A lysine on one helix of the target, a DUF302 domain-containing protein from Alphaproteobacteria, is met by both chains of the antibody Fv examined here. Every structure and outcome below is computed, and none is measured.

Target sequence: MTEATTIESAYSFTDTLQRLRSALESKGLTIFAVIDQREAARSVGLDMPPTTLLVYGNPKGGTPLMLAAPDFGLELPLKVLVREDPARKTLVVYLSAKTLEGKHGLPAGLAEKLAGAEPLIAAAVSAGKSN

Starting Fv: VH: EVQLVESGGGLIQPGGSLRLSCVVSGFTIRKNMVSWIRQAPGKGLEWVSVIVGPRYIEYADSVKGRFTISRDSSQNTLYLQMNSLRAEDTAVYYCAREYKNTLAWGQGTLVTVSS VL: DIQMTQSPSPLSASVGDRVTITCQASQDILNDLNWYQQKPGKAPKLLIHDADKLEAGVPSRFSGSGSGTDFTFTISSLQPEDIATYYCQQNDILRYTFGGGTKVEIK

This is the structural model for those sequences.
Amino acid sequence: MTEATTIESAYSFTDTLQRLRSALESKGLTIFAVIDQREAARSVGLDMPPTTLLVYGNPKGGTPLMLAAPDFGLELPLKVLVREDPARKTLVVYLSAKTLEGKHGLPAGLAEKLAGAEPLIAAAVSAGKSN
Amino acid sequence: EVQLVESGGGLIQPGGSLRLSCVVSGFTIRKNMVSWIRQAPGKGLEWVSVIVGPRYIEYADSVKGRFTISRDSSQNTLYLQMNSLRAEDTAVYYCAREYKNTLAWGQGTLVTVSS
Amino acid sequence: DIQMTQSPSPLSASVGDRVTITCQASQDILNDLNWYQQKPGKAPKLLIHDADKLEAGVPSRFSGSGSGTDFTFTISSLQPEDIATYYCQQNDILRYTFGGGTKVEIK
């Protein structure tokens, strides 16, 4: 089982979502979908903590990978999950590019092509570094 | 240890054809990204062509239609078939493996196109 | 294709000088940029990967920085063995490209 990467955001749930969307889009990445799982739960009479999945990517980078390994399309576009824990802390969760290595016949080392967004995610939810 | 050894370079007249070979070891060519890069004498590096997996093949515009990249997995060898050669194709041709965003290079083979 | 514009070319400096080479991409490539050193008659050698990560065994006087479109390669104190041509290379897409090169010479 592949372990996810989890970052505690310095910001509220709503601000974290806004910051992630802005950071990804400012670097030319597309947000293909925003999936609000709490809203989905409420639509069937259930509830859960705030939980939203951002589905993002860049066809310019992803298409060659899928041509190199057609079934790798199961792993694309990339995703980042934003959720609140029971203490109302906002967590940002994603599967690192490292965990995609070799999946679905992807040629060796090519998963690294997908790692570029990870620093953007981390920076967007950090309080900023002192000098 | 990853090794790439190019061969097949030589002197050829314009309009001629030549096939370059790159024998690799330390990895299987079928499961890796391997490319051709060239360097004209005294000039910079120019990407030429790449083959990745079963369906991704690309060429630089300057060679498209004249050069064909291929591989033989049983011999762990990459090929570059160069047709309709021109003086501007004169260069040292390297093969290179890309792994985790970095290149490992062969020593190169010189192709000279002149009358 | 992503064009990589590298400057200066060439560059002359004295032993001990701080040397700075810049590379500009025609579009945002995040941190997907490598720096190579090439000595005459040799294949290029990787120095810096992913903009700022030093390859194992490479002296600490070499460094890289930048993201997006603007990248910088620095030799903090030039040594005689650093005479070479330096290239940036984008690896953001599988059709990677190189800068034009910067030949570094000792005055």

The prefixes H: and L: mark the antibody's heavy and light chains, each numbered sequentially, and target residues have no prefix. The lysine is K113, which sits beside E112 and just beyond the P107–G109 loop. Helical residues P64, L67 and A68 form a nonpolar patch nearby. The starting Fv is the first parent sequence, and each round mutates the best design so far.

Round 1 introduces H:K100Y in CDR-H3. The variant's affinity is estimated to be lower than that of the parent sequence. The lysine lies against E112 while its backbone hydrogen-bonds to G109; the tyrosine variant has no reliable pose. A positive, flexible side chain probably suits this acidic neighbor better than a neutral ring.

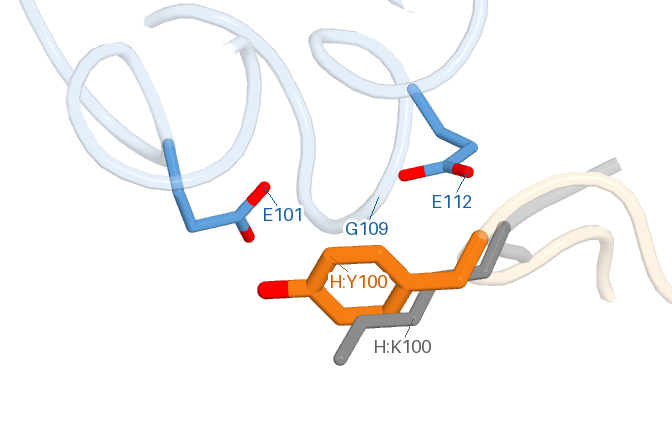
H:K100Y near E101, G109 and E112, with the old side chain gray, the new one orange and target residues blue. Each close-up shows one of several predicted models, with close polar atoms joined by dashes; a bond that most other predictions lack is treated as absent in the text.

In round 2, the binder with H:E98D is predicted to underperform the parent sequence. This CDR-H3 glutamate forms a salt bridge with K113. Aspartate keeps the charge but is one methylene shorter, so reach may matter, although the variant cannot be placed with confidence.

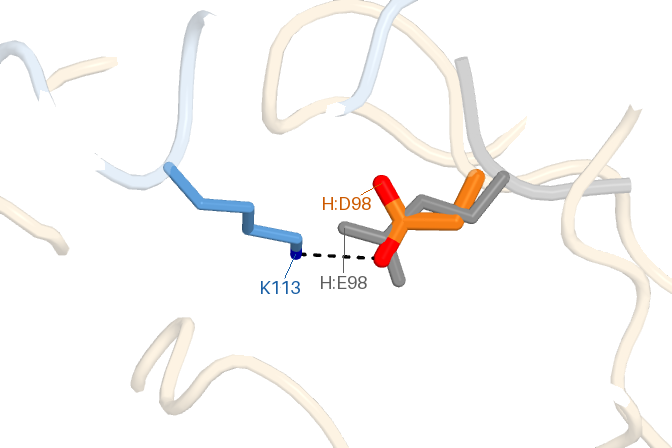
H:E98D beside K113.

Swap in H:V52F, H:Y56F, H:Y99L and L:L30P for round 3, and the model gives a weaker binder. The original residues cover much of the site: H:V52 meets A68 and P107, H:Y56 the nonpolar patch, H:Y99 A108 and G109, and L:L30 K27, G116 and L120. With no dependable pose, the loss cannot be assigned to any one mutation.

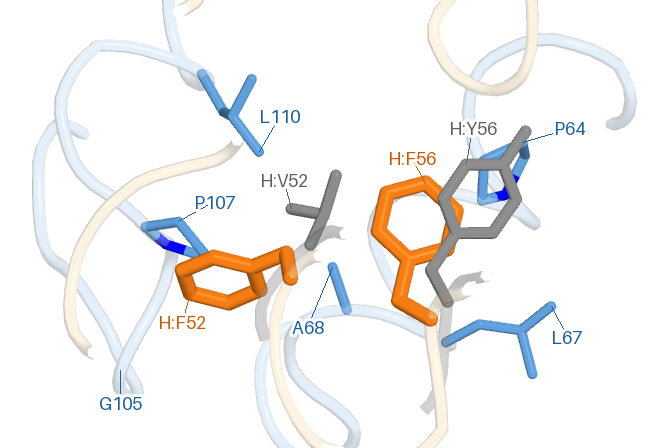
H:V52F and H:Y56F laid onto the earlier pose, near P64, L67, A68 and P107.

Round 4 pairs H:N32Y with L:L94T, and the complex is expected to bind less tightly than the parent's. H:N32, in CDR-H1, only grazes P107 and A108, whereas L:L94, in CDR-L3, rests on P64 and K113. Threonine offers less nonpolar surface, but the new pose is too uncertain to implicate either change.

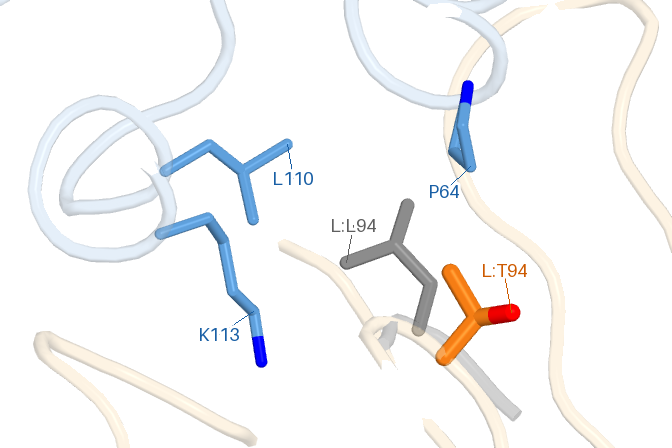
L:L94T near P64, L110 and K113.

Versus the parent sequence, round 5's combination of H:K31R, H:G53E, H:E98A and L:L94I is predicted to bind worse. No convincing pose emerges. H:K31 bonds to A108 through its backbone, H:G53 skims A68 and P107, and isoleucine keeps L:94 nonpolar. Alanine cannot form the salt bridge to K113, making H:E98A a plausible but unproven cause.

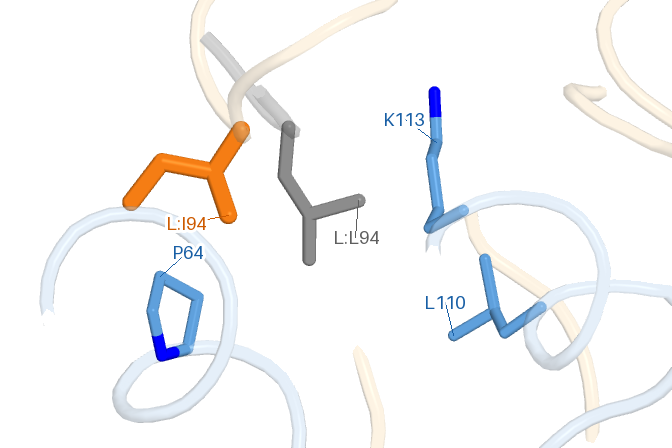
L:L94I laid onto the earlier pose, near P64, L110 and K113.

Round 6 makes L:L30A and L:D92F, and the estimated affinity falls below the parent's. Alanine removes most of the CDR-L1 side chain covering G116 and L120, while phenylalanine replaces an acid at the fringe of K113. Either could be costly, and the variant's placement is unresolved.

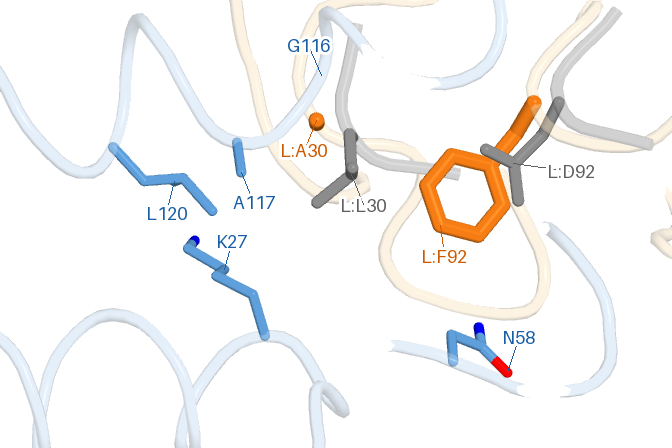
L:L30A and L:D92F near K27, G116 and L120.

In round 7, the binder with L:Y96T is predicted to outbind the parent sequence, and replaces it. Neither residue at this CDR-L3 position touches the target consistently, and H:M33 loses its contact with L110. The contacts do not explain the gain; a smaller side chain might let the neighboring loops settle differently.

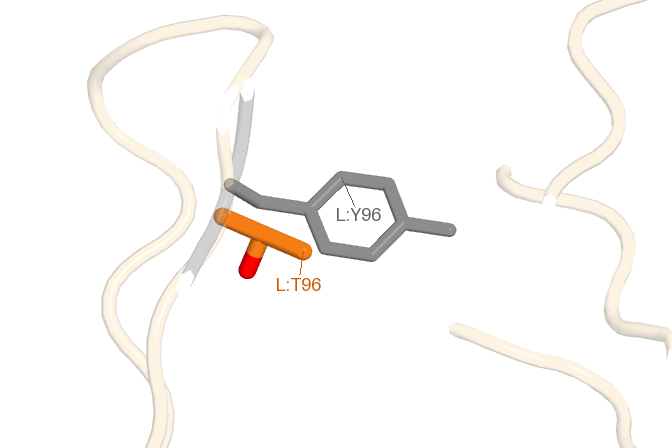
L:Y96T, with no target residue close enough to draw.

Put L:D50G into CDR-L2 for round 8, and the computed result is a stronger binder, which is carried forward. The aspartate sits close to the similarly charged E112, whereas glycine makes no steady contact. Relief of repulsion is the likely explanation: an interface can improve simply by shedding an unfavorable neighbor.

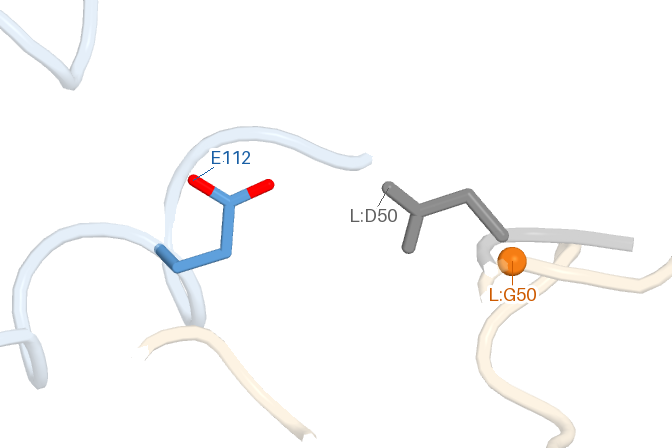
L:D50G beside E112.

Round 9 combines H:Y99L and H:N101D, giving a complex predicted to bind far less tightly than the parent's. H:Y99 lies over A108 and G109, and H:N101 now both contacts E112 and hydrogen-bonds to K113. The variant lacks a trustworthy pose. Placing an acid beside E112 may recreate the repulsion just removed, though losing the aromatic ring could also contribute.

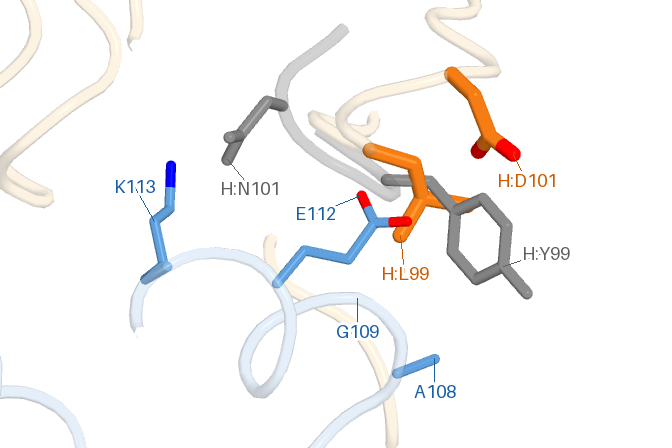
H:Y99L and H:N101D near A108, G109, E112 and K113.

Against the parent sequence, round 10's H:K31L with H:Y56R is expected to bind far worse. Leucine could in principle retain the backbone bond from H:31 to A108, but arginine puts a charge where the CDR-H2 tyrosine covers L67 and A68. That mismatch is the likelier cause, though there is no secure pose to check.

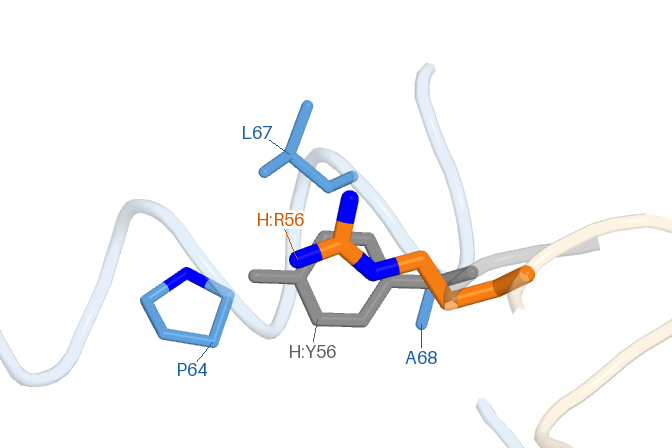
H:Y56R near P64, L67 and A68.

Round 11 brings L:N91S and L:I93V into CDR-L3. Estimated affinity is higher than the parent's, and both are kept. Serine preserves the backbone hydrogen bond to K113, valine brushes K60 as well as K113, and L:Q27 loses its hydrogen bond to K60. These shifts offer no clear reason for the gain.

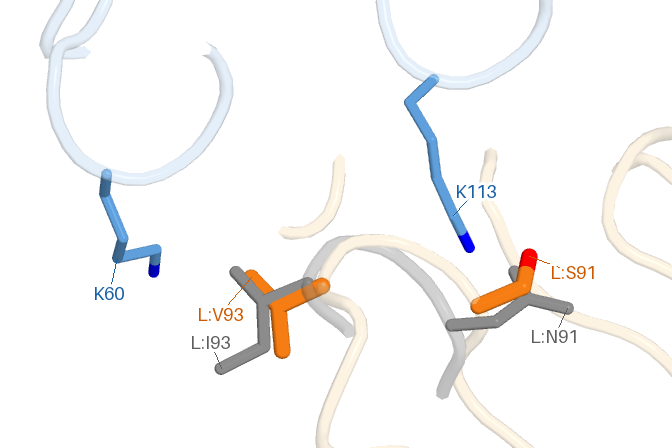
L:N91S and L:I93V near K60 and K113.

In round 12, the binder with H:R55V, H:N101Y, L:Q27Y and L:D28Q is predicted to fall far short of the parent sequence. H:R55 and L:Q27 make only glancing contacts, with L67 and K60 respectively. More is at stake in H:N101's hydrogen bond to K113 and L:D28's salt bridge with K27, which neutral glutamine cannot reproduce. The pose is indeterminate, and the effects cannot be separated.

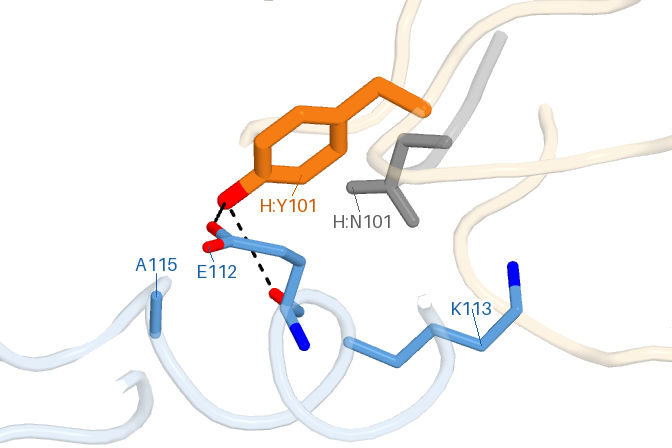
H:N101Y near E112, K113 and A115.

Introduce H:N32Y, H:V52A, H:P54E and L:V93E in round 13, and the modelled binder ends up stronger, becoming the parent sequence. H:Y32 now rests on A108, and L:E93 forms a salt bridge with K60. In CDR-H2, H:A52 gives up most of valine's packing, but H:E54 meets P70 and bonds backbone to backbone with A68, as H:R55 does with L67. H:K100 no longer leans on E112.

A smaller side chain and the removal of proline, which has no backbone NH, may let the loop approach more closely. No mutation earns the credit alone, and H:N32Y, part of a losing pair in round 4, is evidently acceptable here.

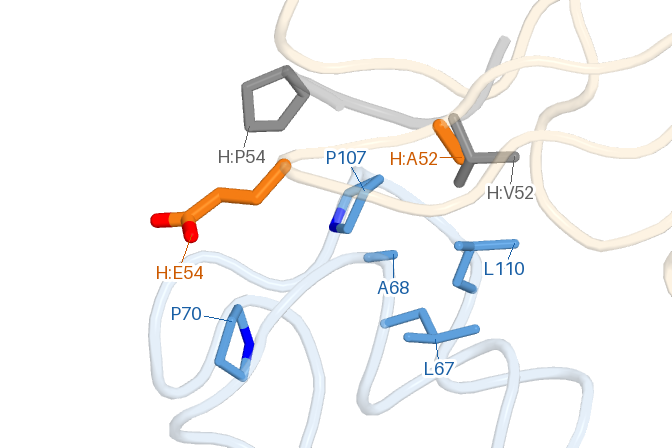
H:V52A and H:P54E near L67, A68, P70, P107 and L110.

With H:G53Y and H:Y56L in round 14, the complex is predicted to bind far less tightly than the parent's. Leucine still meets P64, L67 and A68, but the new tyrosine only skims the target, and L:L94 loses contact with K113. Replacing glycine may strain the loop, or leucine may cover the patch less well than a flat ring.

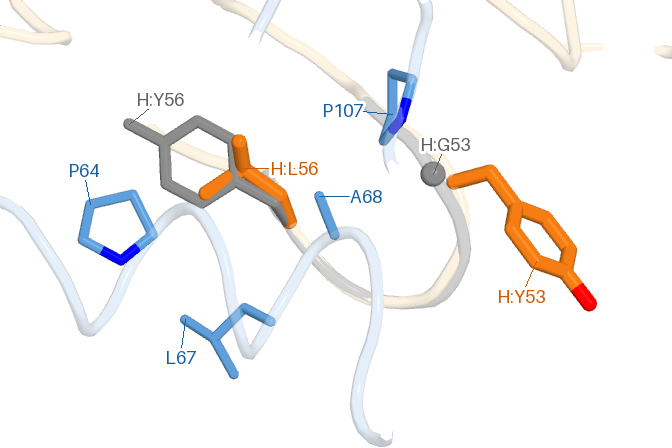
H:G53Y and H:Y56L near P64, L67, A68 and P107.

Versus the parent sequence, round 15's L:L30I with L:L94T is computed to bind better, and both mutations stay. Isoleucine retains G116 and L120 but releases K27; threonine retains P64 and K113 but releases L65. The reduced contact does not explain the improvement. L:L94T also appeared in round 4, so its effect may depend on its companions.

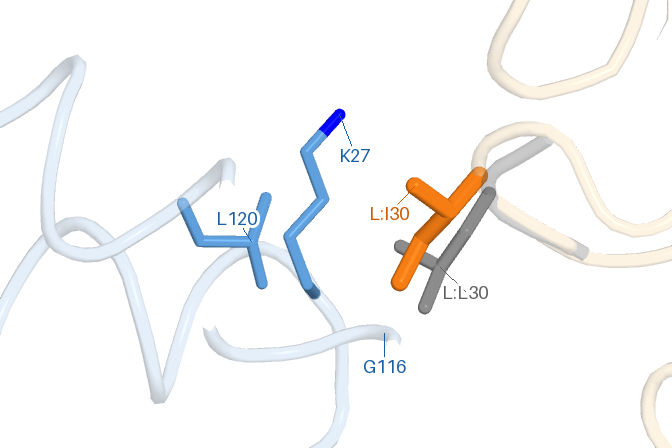
L:L30I near K27, G116 and L120.

Round 16 tests H:Y56W, whose estimated affinity is far lower than the parent's. Tryptophan keeps P64, L67 and A68 and reaches L110, which H:M33, back in contact in the parent, now loses. Across the site, L:I30 touches K27, and the salt bridge to that lysine passes from L:D28 to L:D92. The larger ring seems to shift the whole interface unfavorably.

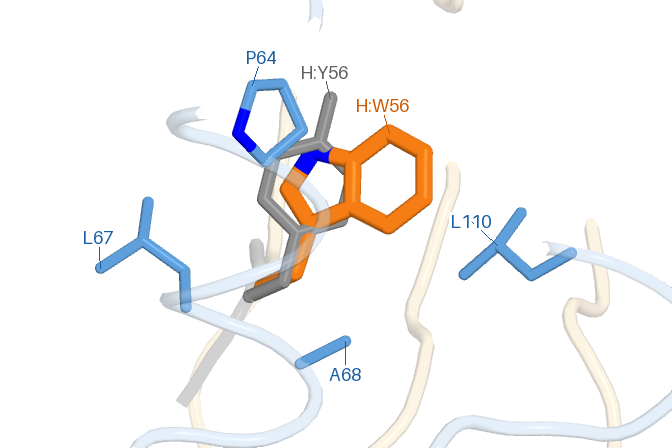
H:Y56W near P64, L67, A68 and L110.

The best design is therefore that of round 15, which has a confidently modelled interface and is predicted to bind far better than the start. It carries H:N32Y, H:V52A, H:P54E, L:L30I, L:D50G, L:N91S, L:I93E, L:L94T and L:Y96T.

Final Fv: VH: EVQLVESGGGLIQPGGSLRLSCVVSGFTIRKYMVSWIRQAPGKGLEWVSVIAGERYIEYADSVKGRFTISRDSSQNTLYLQMNSLRAEDTAVYYCAREYKNTLAWGQGTLVTVSS VL: DIQMTQSPSPLSASVGDRVTITCQASQDIINDLNWYQQKPGKAPKLLIHGADKLEAGVPSRFSGSGSGTDFTFTISSLQPEDIATYYCQQSDETRTTFGGGTKVEIK

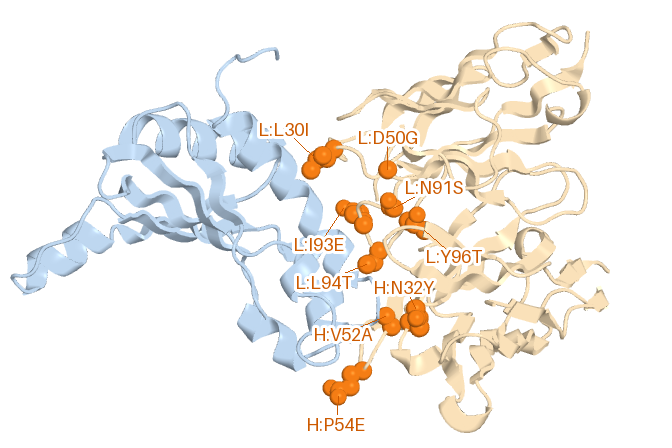
The final complex, with the target pale blue, the binder pale orange and side chains that differ from the start as orange spheres.

For this target, the predictions favor acids facing the lysines: H:E98, with glutamate's full reach, at K113, L:D28 at K27 and L:E93 at K60. H:N101 and the backbone of L:S91 add hydrogen bonds to K113. Near E112, they favor keeping H:K100 and avoiding negative charge at L:50 and probably H:101.

The nonpolar surfaces are best served by tyrosine at H:56 over P64, L67 and A68, tyrosines at H:32 and H:99 against A108, methionine at H:33 on L110, and a branched aliphatic residue at L:30 over G116 and L120. Threonine suffices at L:94 and is preferred to tyrosine at L:96. The favored CDR-H2 is small at H:52 and H:53 and lays its backbone along L67 and A68. Extra bulk at H:56 is to be avoided, even when it reaches more of the target.